# Fitting a nanobody to a loop-rich site on a DUF4253 protein

How does a binder grip a surface built largely from loops? This site, on a DUF4253 domain-containing protein from Actinomycetes, is rich in proline, glycine, alanine and threonine, with aliphatic and charged residues among them. Small side chains offer little to enclose and leave backbone polar groups exposed, so a binder has to cover nonpolar surface without stranding those groups or the nearby charges.

Target sequence: MTLRDDVVQMMRDRAAARVWLTTLASPTSDFDELAIAAGLAPLGRAWVSVDGGRAEHFLAGLLRVDLAYKSEVMPEHRAEWLASEFVRAFGRYDVRFATNSPDLPDRFPFGWTPATGLAFDAGLAVIGRHGAAIYWVGDED

Starting nanobody: EVQLVESGGGLVQAGGSLRLSCVASGIKVEDHEMAWYRQPPGNERDWVATIYDDKTYYADSVKGRFTVSRDNAKNTLYLQMNSLEPEDTATYYCWDQNSKIWGQGTLVTVSS

A model of the two together, with the target as the first chain:
Amino acid sequence: MTLRDDVVQMMRDRAAARVWLTTLASPTSDFDELAIAAGLAPLGRAWVSVDGGRAEHFLAGLLRVDLAYKSEVMPEHRAEWLASEFVRAFGRYDVRFATNSPDLPDRFPFGWTPATGLAFDAGLAVIGRHGAAIYWVGDED
Amino acid sequence: EVQLVESGGGLVQAGGSLRLSCVASGIKVEDHEMAWYRQPPGNERDWVATIYDDKTYYADSVKGRFTVSRDNAKNTLYLQMNSLEPEDTATYYCWDQNSKIWGQGTLVTVSS
């Protein structure tokens, strides 16, 4: 896993949200174990599996806009760059992605299964060959 | 119509124990992913424990002290809380992920 420290810091500093970001040097057996390691509730059967392209679009939207009103909190090019770095850090082979929503967070409608007790939350989980990571944002609005 | 009703909250001294109950109607607890959350005074609601199928999960802050369980015959979810600390003071809520319904909560106060 080769996720850069500056990428991690910029993702942690994403404005207007509570942020969960956890990286692991070993894969977990499933997304629920990964969520628990980050202090998030397990989603069970509500995880939505997505491919890397969808994962990247989802994460870019999540970084760019707040969940409640879709107001921009980060420039689009920065959000896209961070999302690409995060998703690519886990390689191209034997990597799985999942979100808590079948929708994109930068558009309406946006339905989700919560992993927090906050009014809004969304995130992306990644399990790769040699590591795992999860990025989640939450907001009370 | 789904309803979740919590009970068993109260005042307890640090080191003590309580068992919370969540009686469900309109669902079968054995078929759903059920959870406990808690909201400390003036703070956000936080995840505590989850049970679905034969699996249980716990937040790090309660692991080893709290146990979530079901009684399917009584359609009831439980939270056994042992070795209680003042930091456990909160309103405790039952959550059904499948129906997205919260209970109304039961207050637990842990005195030092």

All structures and effects described here are computational predictions, and none has been checked by experiment. Residues are numbered sequentially along each chain, not by an antibody convention. Every mutation is in the binder, and each mutant is made from and compared with the running best, initially the starting nanobody.

## 1. Gln97→Gly

Gln97→Gly, in CDR3, is predicted to be severely damaging. The glutamine hydrogen-bonds to the backbone of target Leu43 and rests against target Thr113, whereas the mutant cannot be placed reliably on the target. Losing that side chain probably removes an anchor, and glycine may also loosen the loop. The starting nanobody remains the running best.

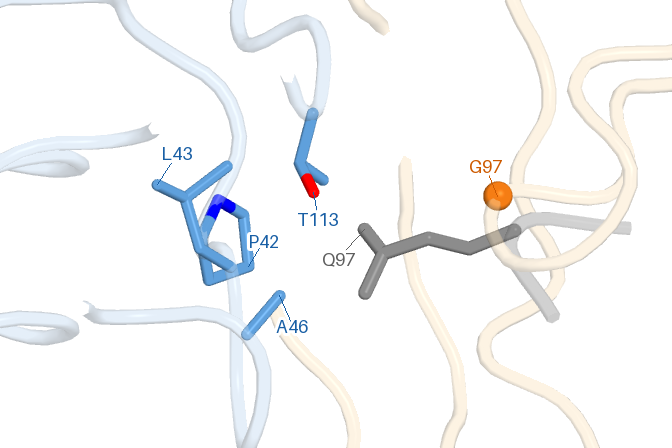
Gln97→Gly, with the old side chain in gray, the new residue in orange, and target Pro42, Leu43, Ala46 and Thr113 in blue. The close-ups each come from a single predicted structure, whose polar contacts are dashed; the description keeps to bonds found in a majority of the models.

## 2. Thr50→Val

With Thr50→Val in CDR2, predicted affinity is essentially unchanged. Both side chains lie against target Pro42, and binder Trp47 picks up a hydrogen bond to the backbone of target Gly39. Valine has threonine's branched shape with a methyl in place of the hydroxyl, which suggests that the hydroxyl is dispensable here. The running best keeps Thr50.

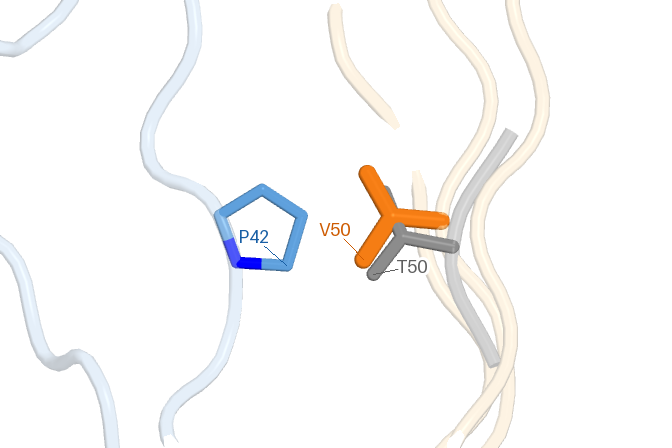
Thr50→Val beside target Pro42.

## 3. Asn98→Gln

The CDR3 mutant Asn98→Gln underperforms in silico and is set aside. Asn98 has no persistent contact with the target, yet lengthening it by a methylene leaves the binding geometry uncertain. The contacts do not explain this result.

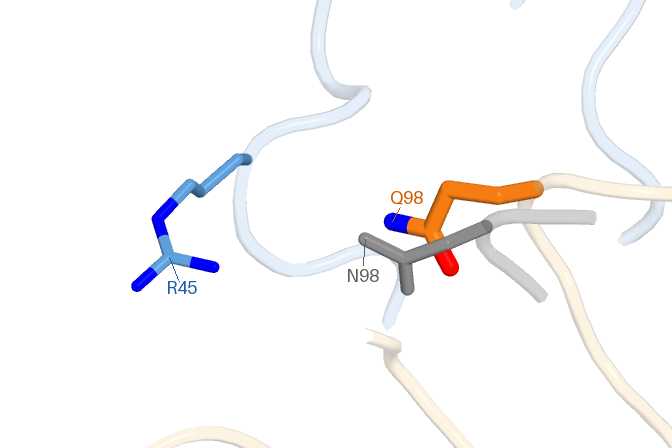
Asn98→Gln with target Arg45.

## 4. Tyr57→Leu

Tyr57→Leu, in CDR2, ranks higher and becomes the running best. Tyrosine lies against target Asp32, Ile36 and Pro42, while leucine keeps only the nonpolar partners, Ile36 and Pro42. Binder Trp47 also loses touch with target Leu40. A compact aliphatic side chain may fit this hydrophobic patch more comfortably than a long phenol, even though it reaches less of the target.

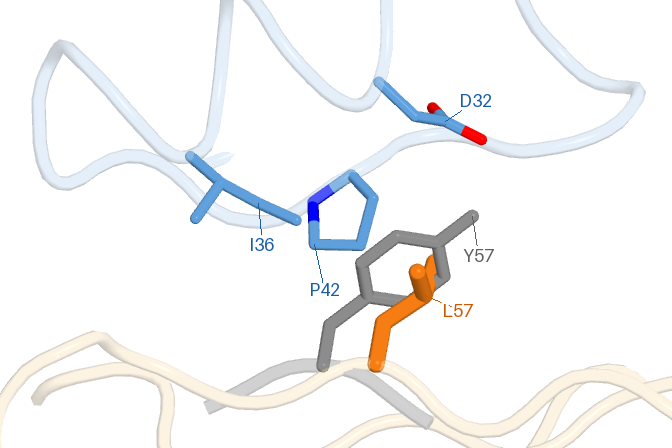
Tyr57→Leu with target Asp32, Ile36 and Pro42.

## 5. Lys100→Val

Predicted affinity after Lys100→Val, in CDR3, is lower. The lysine donates a hydrogen bond to the backbone of target Trp112, and valine makes no lasting contact. The short, branched side chain seems to give up an interaction without reaching far enough to supply another. Lys100 stays.

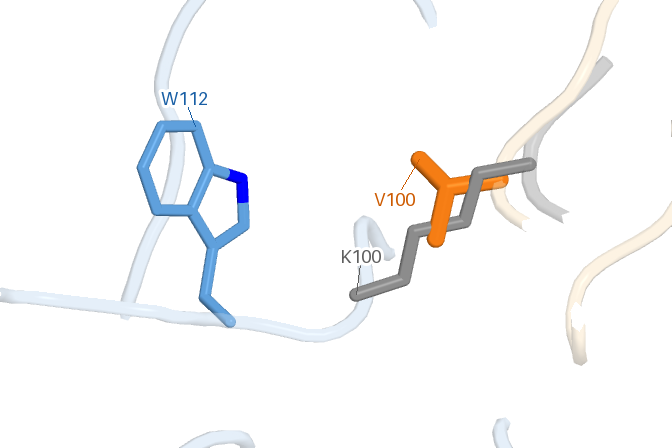
Lys100→Val with target Trp112.

## 6. Thr50→Asp/Tyr52→Asn/Asp53→Asn

The CDR2 combination Thr50→Asp/Tyr52→Asn/Asp53→Asn ranks far lower and is dropped. In the running best, Thr50 touches target Pro42, Tyr52 hydrogen-bonds to target Asp32 and covers target Gly44, and Asp53 forms a salt bridge with target Arg45. The mutant has no well-defined bound arrangement. Putting a charge beside the proline, removing the ring and neutralizing the aspartate could each contribute, but their effects cannot be separated here.

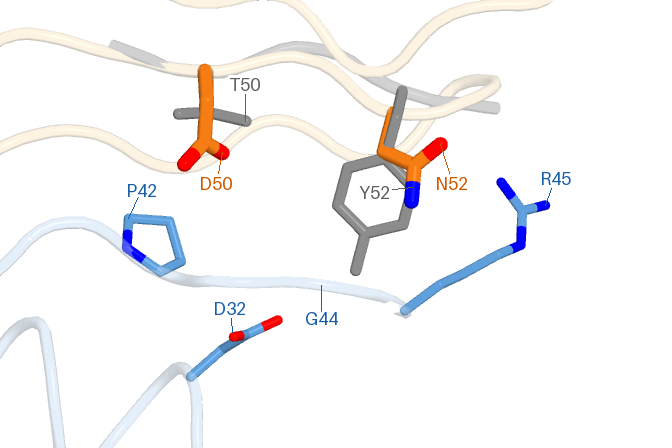
Tyr52→Asn and Thr50→Asp, overlaid on the earlier design's pose, with target Asp32, Pro42, Gly44 and Arg45.

## 7. Tyr52→Trp

On its own, Tyr52→Trp in CDR2 is predicted to be highly damaging. Tyrosine pairs a hydrogen bond to target Asp32 with packing against target Gly44, and with tryptophan no dependable complex emerges. Aromatic character is evidently not enough: the indole is bulkier and holds its donor in a different place from the phenol hydroxyl. Tyr52 is retained.

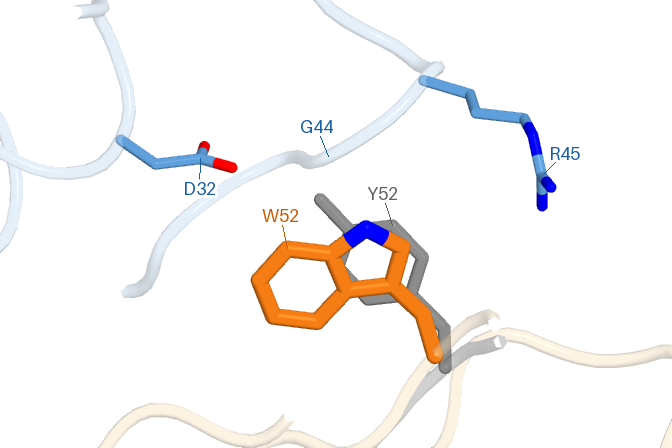
Tyr52→Trp, superimposed on the earlier design's pose, with target Asp32, Gly44 and Arg45.

## 8. Val29→Ile/Thr56→Lys/Asn98→Asp

Val29→Ile/Thr56→Lys/Asn98→Asp, spanning CDR1, CDR2 and CDR3 respectively, outperforms the running best in silico, and all three mutations are carried forward. Positions 29 and 56 make no sustained target contact before or after. Asp98, unlike the asparagine it replaces, forms a salt bridge with target Arg45, and binder Tyr52 now leans on that arginine too. The new charge pair is a plausible source of the gain, although no mutant isolates it from the other two changes.

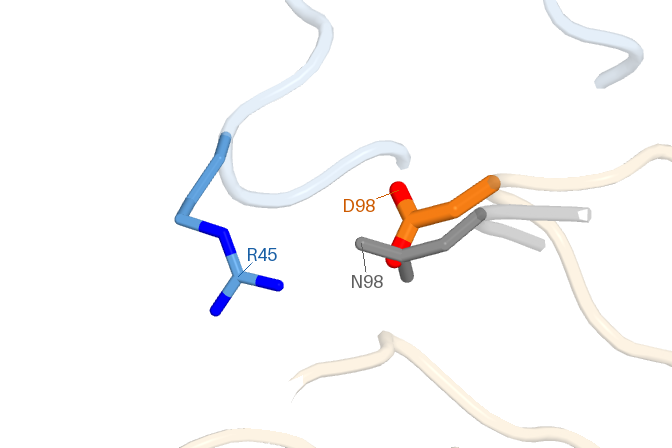
Asn98→Asp with target Arg45.

## 9. Leu57→Tyr

Leu57→Tyr restores the original CDR2 residue, and predicted affinity is much lower. Leucine sits against target Ile36 and Pro42, while the tyrosine mutant finds no convincing placement. The direction agrees with mutant 4, but the effect is larger. Since the starting nanobody does accommodate Tyr57, its cost may depend on the surrounding sequence. Leu57 stays.

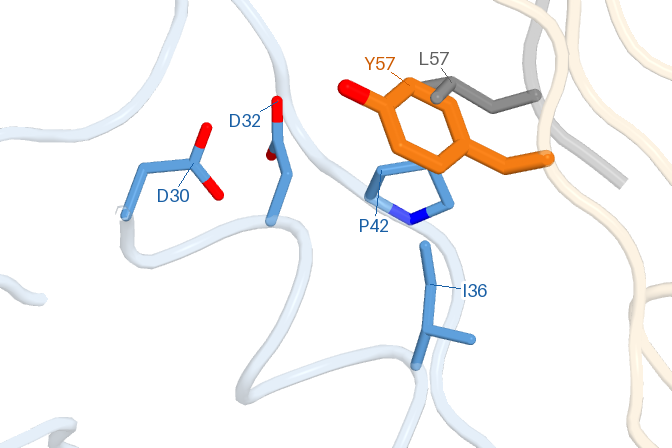
Leu57→Tyr with target Asp30, Asp32, Ile36 and Pro42.

## 10. Glu33→Leu

In CDR1, Glu33→Leu is predicted to be advantageous, and it joins the running best. Glutamate only grazes the target loop from Pro42 to Arg45. Leucine settles against target Leu43, while binder Tyr52 gives up its contact with target Arg45. The likely benefit is that a carboxylate, costly to desolvate and lacking a firm partner, gives way to a hydrophobic contact.

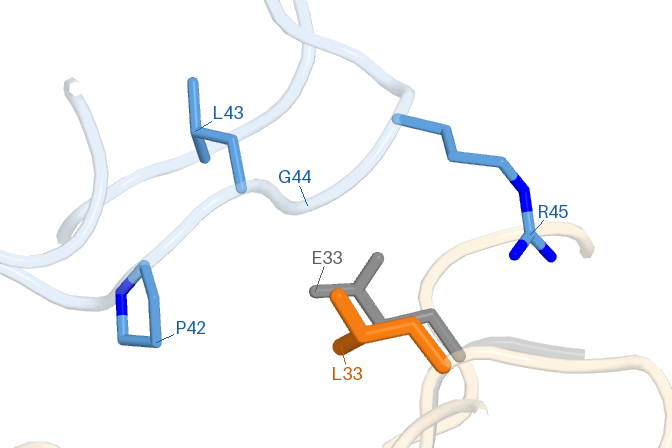
Glu33→Leu with target Pro42, Leu43, Gly44 and Arg45.

## 11. Asp31→Glu/Lys55→Asp/Leu57→Ser

The mutant Asp31→Glu/Lys55→Asp/Leu57→Ser, altered in CDR1 and CDR2, ranks lower and is not kept. The glancing contacts of Asp31 with target Arg45 and of Lys55 with target Asp30 disappear. Ser57 still meets target Ile36 but no longer reaches Pro42. Poorer coverage of that hydrophobic patch may be responsible, as may a new negative charge in the vicinity of target Asp30, but neither is tested alone.

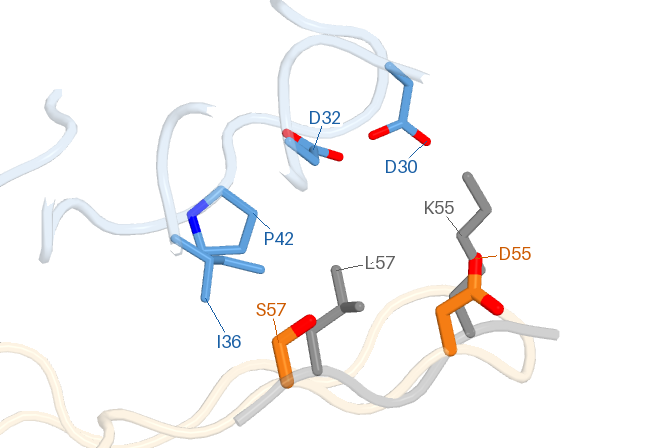
Leu57→Ser and Lys55→Asp with target Asp30, Asp32, Ile36 and Pro42.

## 12. Lys28→Ile

Lys28→Ile, in CDR1, is predicted to be tolerated, with no appreciable change in rank. Neither residue engages the target consistently, which probably explains why trading a charge for a hydrophobic group matters so little. The running best is unchanged.

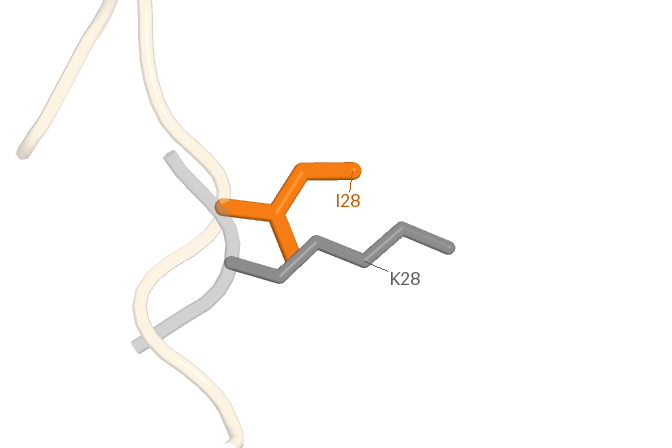
Lys28→Ile, with no target residue near enough to be drawn.

## 13. Lys100→Leu

The CDR3 mutation Lys100→Leu leaves predicted affinity about level and is not adopted. In the present running best, the lysine only brushes target Trp112, Thr113 and Pro114, and leucine instead rests on Pro114. Unlike valine in mutant 5, leucine may reach far enough to make up for what is lost, though the two are tested in different backgrounds.

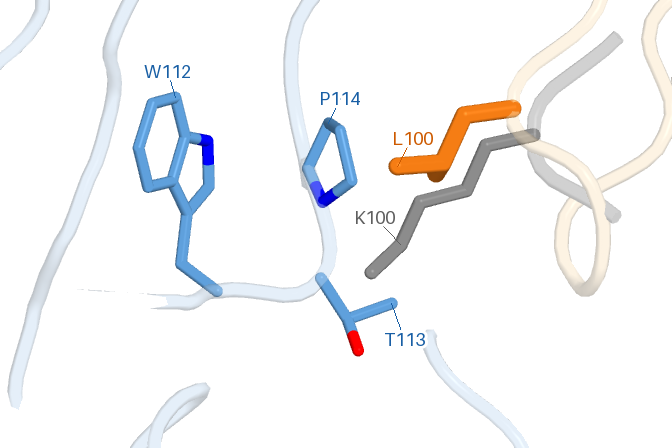
Lys100→Leu with target Trp112, Thr113 and Pro114.

## 14. Trp95→Tyr

Trp95→Tyr, also in CDR3, underperforms by a wide margin in silico. The tryptophan lies against target Pro114, which tyrosine scarcely reaches. Proline rings associate well with aromatic faces, and the broad indole probably provides coverage that the smaller ring cannot. Trp95 is retained.

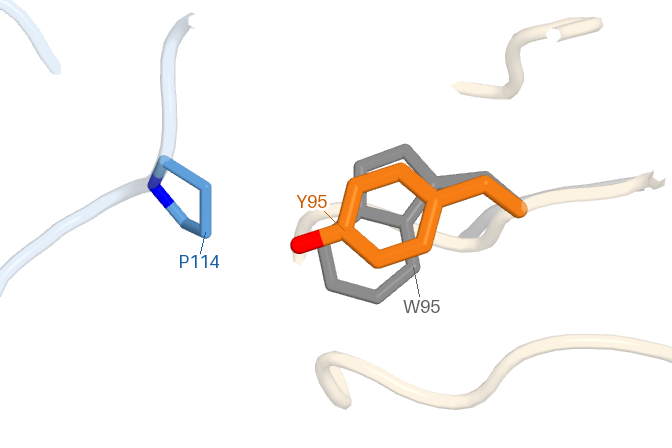
Trp95→Tyr beside target Pro114.

## 15. Tyr52→Arg

With Tyr52→Arg in CDR2, predicted affinity is far lower. The hydrogen bond to target Asp32 and the contact with target Gly44 vanish, and Arg52 instead lies against the like-charged target Arg45. Binder Leu33 loses target Leu43, and binder Asp53 loses its salt bridge to target Arg45.

In the framework, binder Asp46 gains a salt bridge with target Arg18, and binder Glu44 is no longer close to target Glu140, but these changes evidently do not compensate. Charge repulsion, added to the loss of the phenol, appears to unsettle the neighboring contacts. The running best keeps Tyr52.

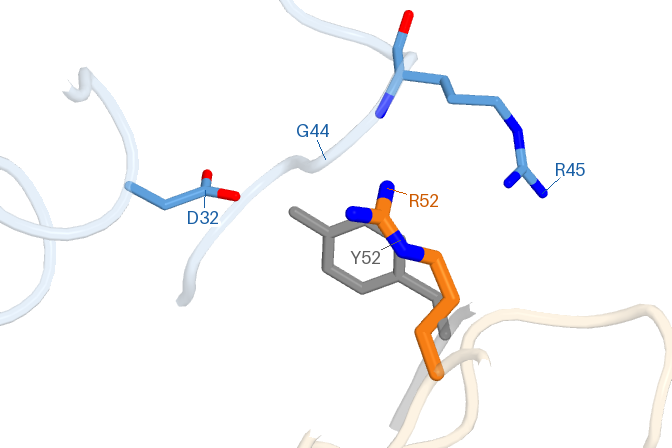
Tyr52→Arg with target Asp32, Gly44 and Arg45.

## 16. Asp53→Trp

Asp53→Trp, at the next CDR2 position, is predicted to be strongly damaging. The salt bridge with target Arg45 is replaced by an indole lying against the same residue. Tryptophan and arginine often pair favorably, but here charge complementarity seems to be worth much more than added surface. Asp53 stays.

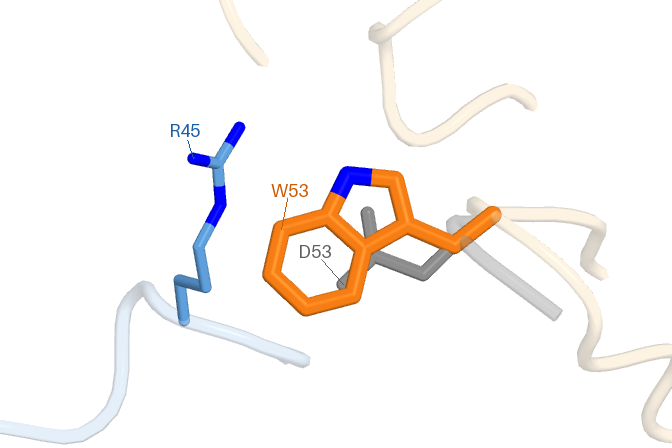
Asp53→Trp with target Arg45.

## 17. Thr50→Val/Tyr52→Ile/Asp53→Asn

Thr50→Val/Tyr52→Ile/Asp53→Asn, all in CDR2, ranks much lower and is discarded. The original residues engage target Pro42, Asp32, Gly44 and Arg45, whereas the mutant's position on the target is unresolved. Thr50→Val alone is neutral in an earlier background, so suspicion falls on the loss of the phenol and the carboxylate, without distinguishing between them.

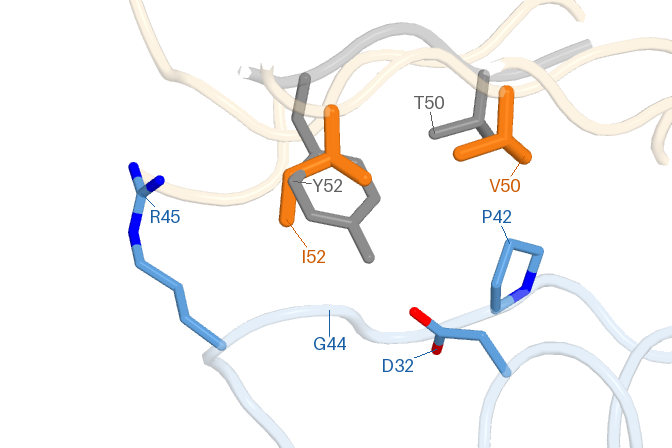
Tyr52→Ile and Thr50→Val, overlaid on the earlier design's pose, with target Asp32, Pro42, Gly44 and Arg45.

## The final design

The overall best is mutant 10, which carries Val29→Ile/Glu33→Leu/Thr56→Lys/Tyr57→Leu/Asn98→Asp. It ranks far higher than the starting nanobody, and its interface is predicted with confidence.

Final sequence: EVQLVESGGGLVQAGGSLRLSCVASGIKIEDHLMAWYRQPPGNERDWVATIYDDKKLYADSVKGRFTVSRDNAKNTLYLQMNSLEPEDTATYYCWDQDSKIWGQGTLVTVSS

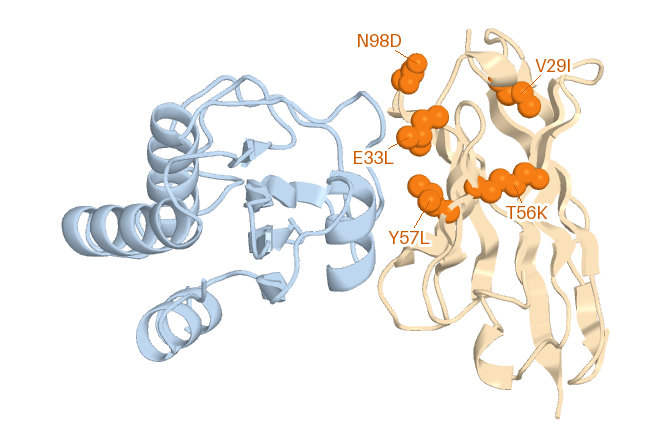
The whole final complex, with the target in pale blue, the binder in pale orange and the side chains that differ from the start as orange spheres.

## What this target wants from a binder

The predictions favor medium-sized aliphatic side chains over the target's hydrophobic patch: binder Leu57 on target Ile36 and Pro42, and binder Leu33 on target Leu43. At binder position 50, threonine or valine serves against target Pro42. Target Pro114 is better matched by the broad ring of binder Trp95 than by tyrosine.

They also favor well-placed polar groups. Binder Tyr52 reaches target Asp32 while covering Gly44, binder Gln97 bonds to the backbone of target Leu43, and binder Asp53 pairs with target Arg45. Binder Asp98 belongs to a favorable combination, but its salt bridge is not among the final design's steady contacts, so its role is less certain.

The framework completes the modelled interface, although no mutant tests it. Binder Trp47 covers target Ile36, Ala41 and Pro42, and binder Glu44 pairs with target Arg18 and touches Leu118. Binder Tyr37 and the backbone of the binder's own Arg45 meet target Gly117.

The predictions argue against replacing binder Tyr52, even with another aromatic such as tryptophan, and against removing the side chain at 97, shrinking the ring at 95, trading the charge at 53 for bulk or restoring tyrosine at 57. Glutamine at 98 and valine at 100 are also disfavored. The predicted gains come from keeping the anchors intact and refining the residues around them.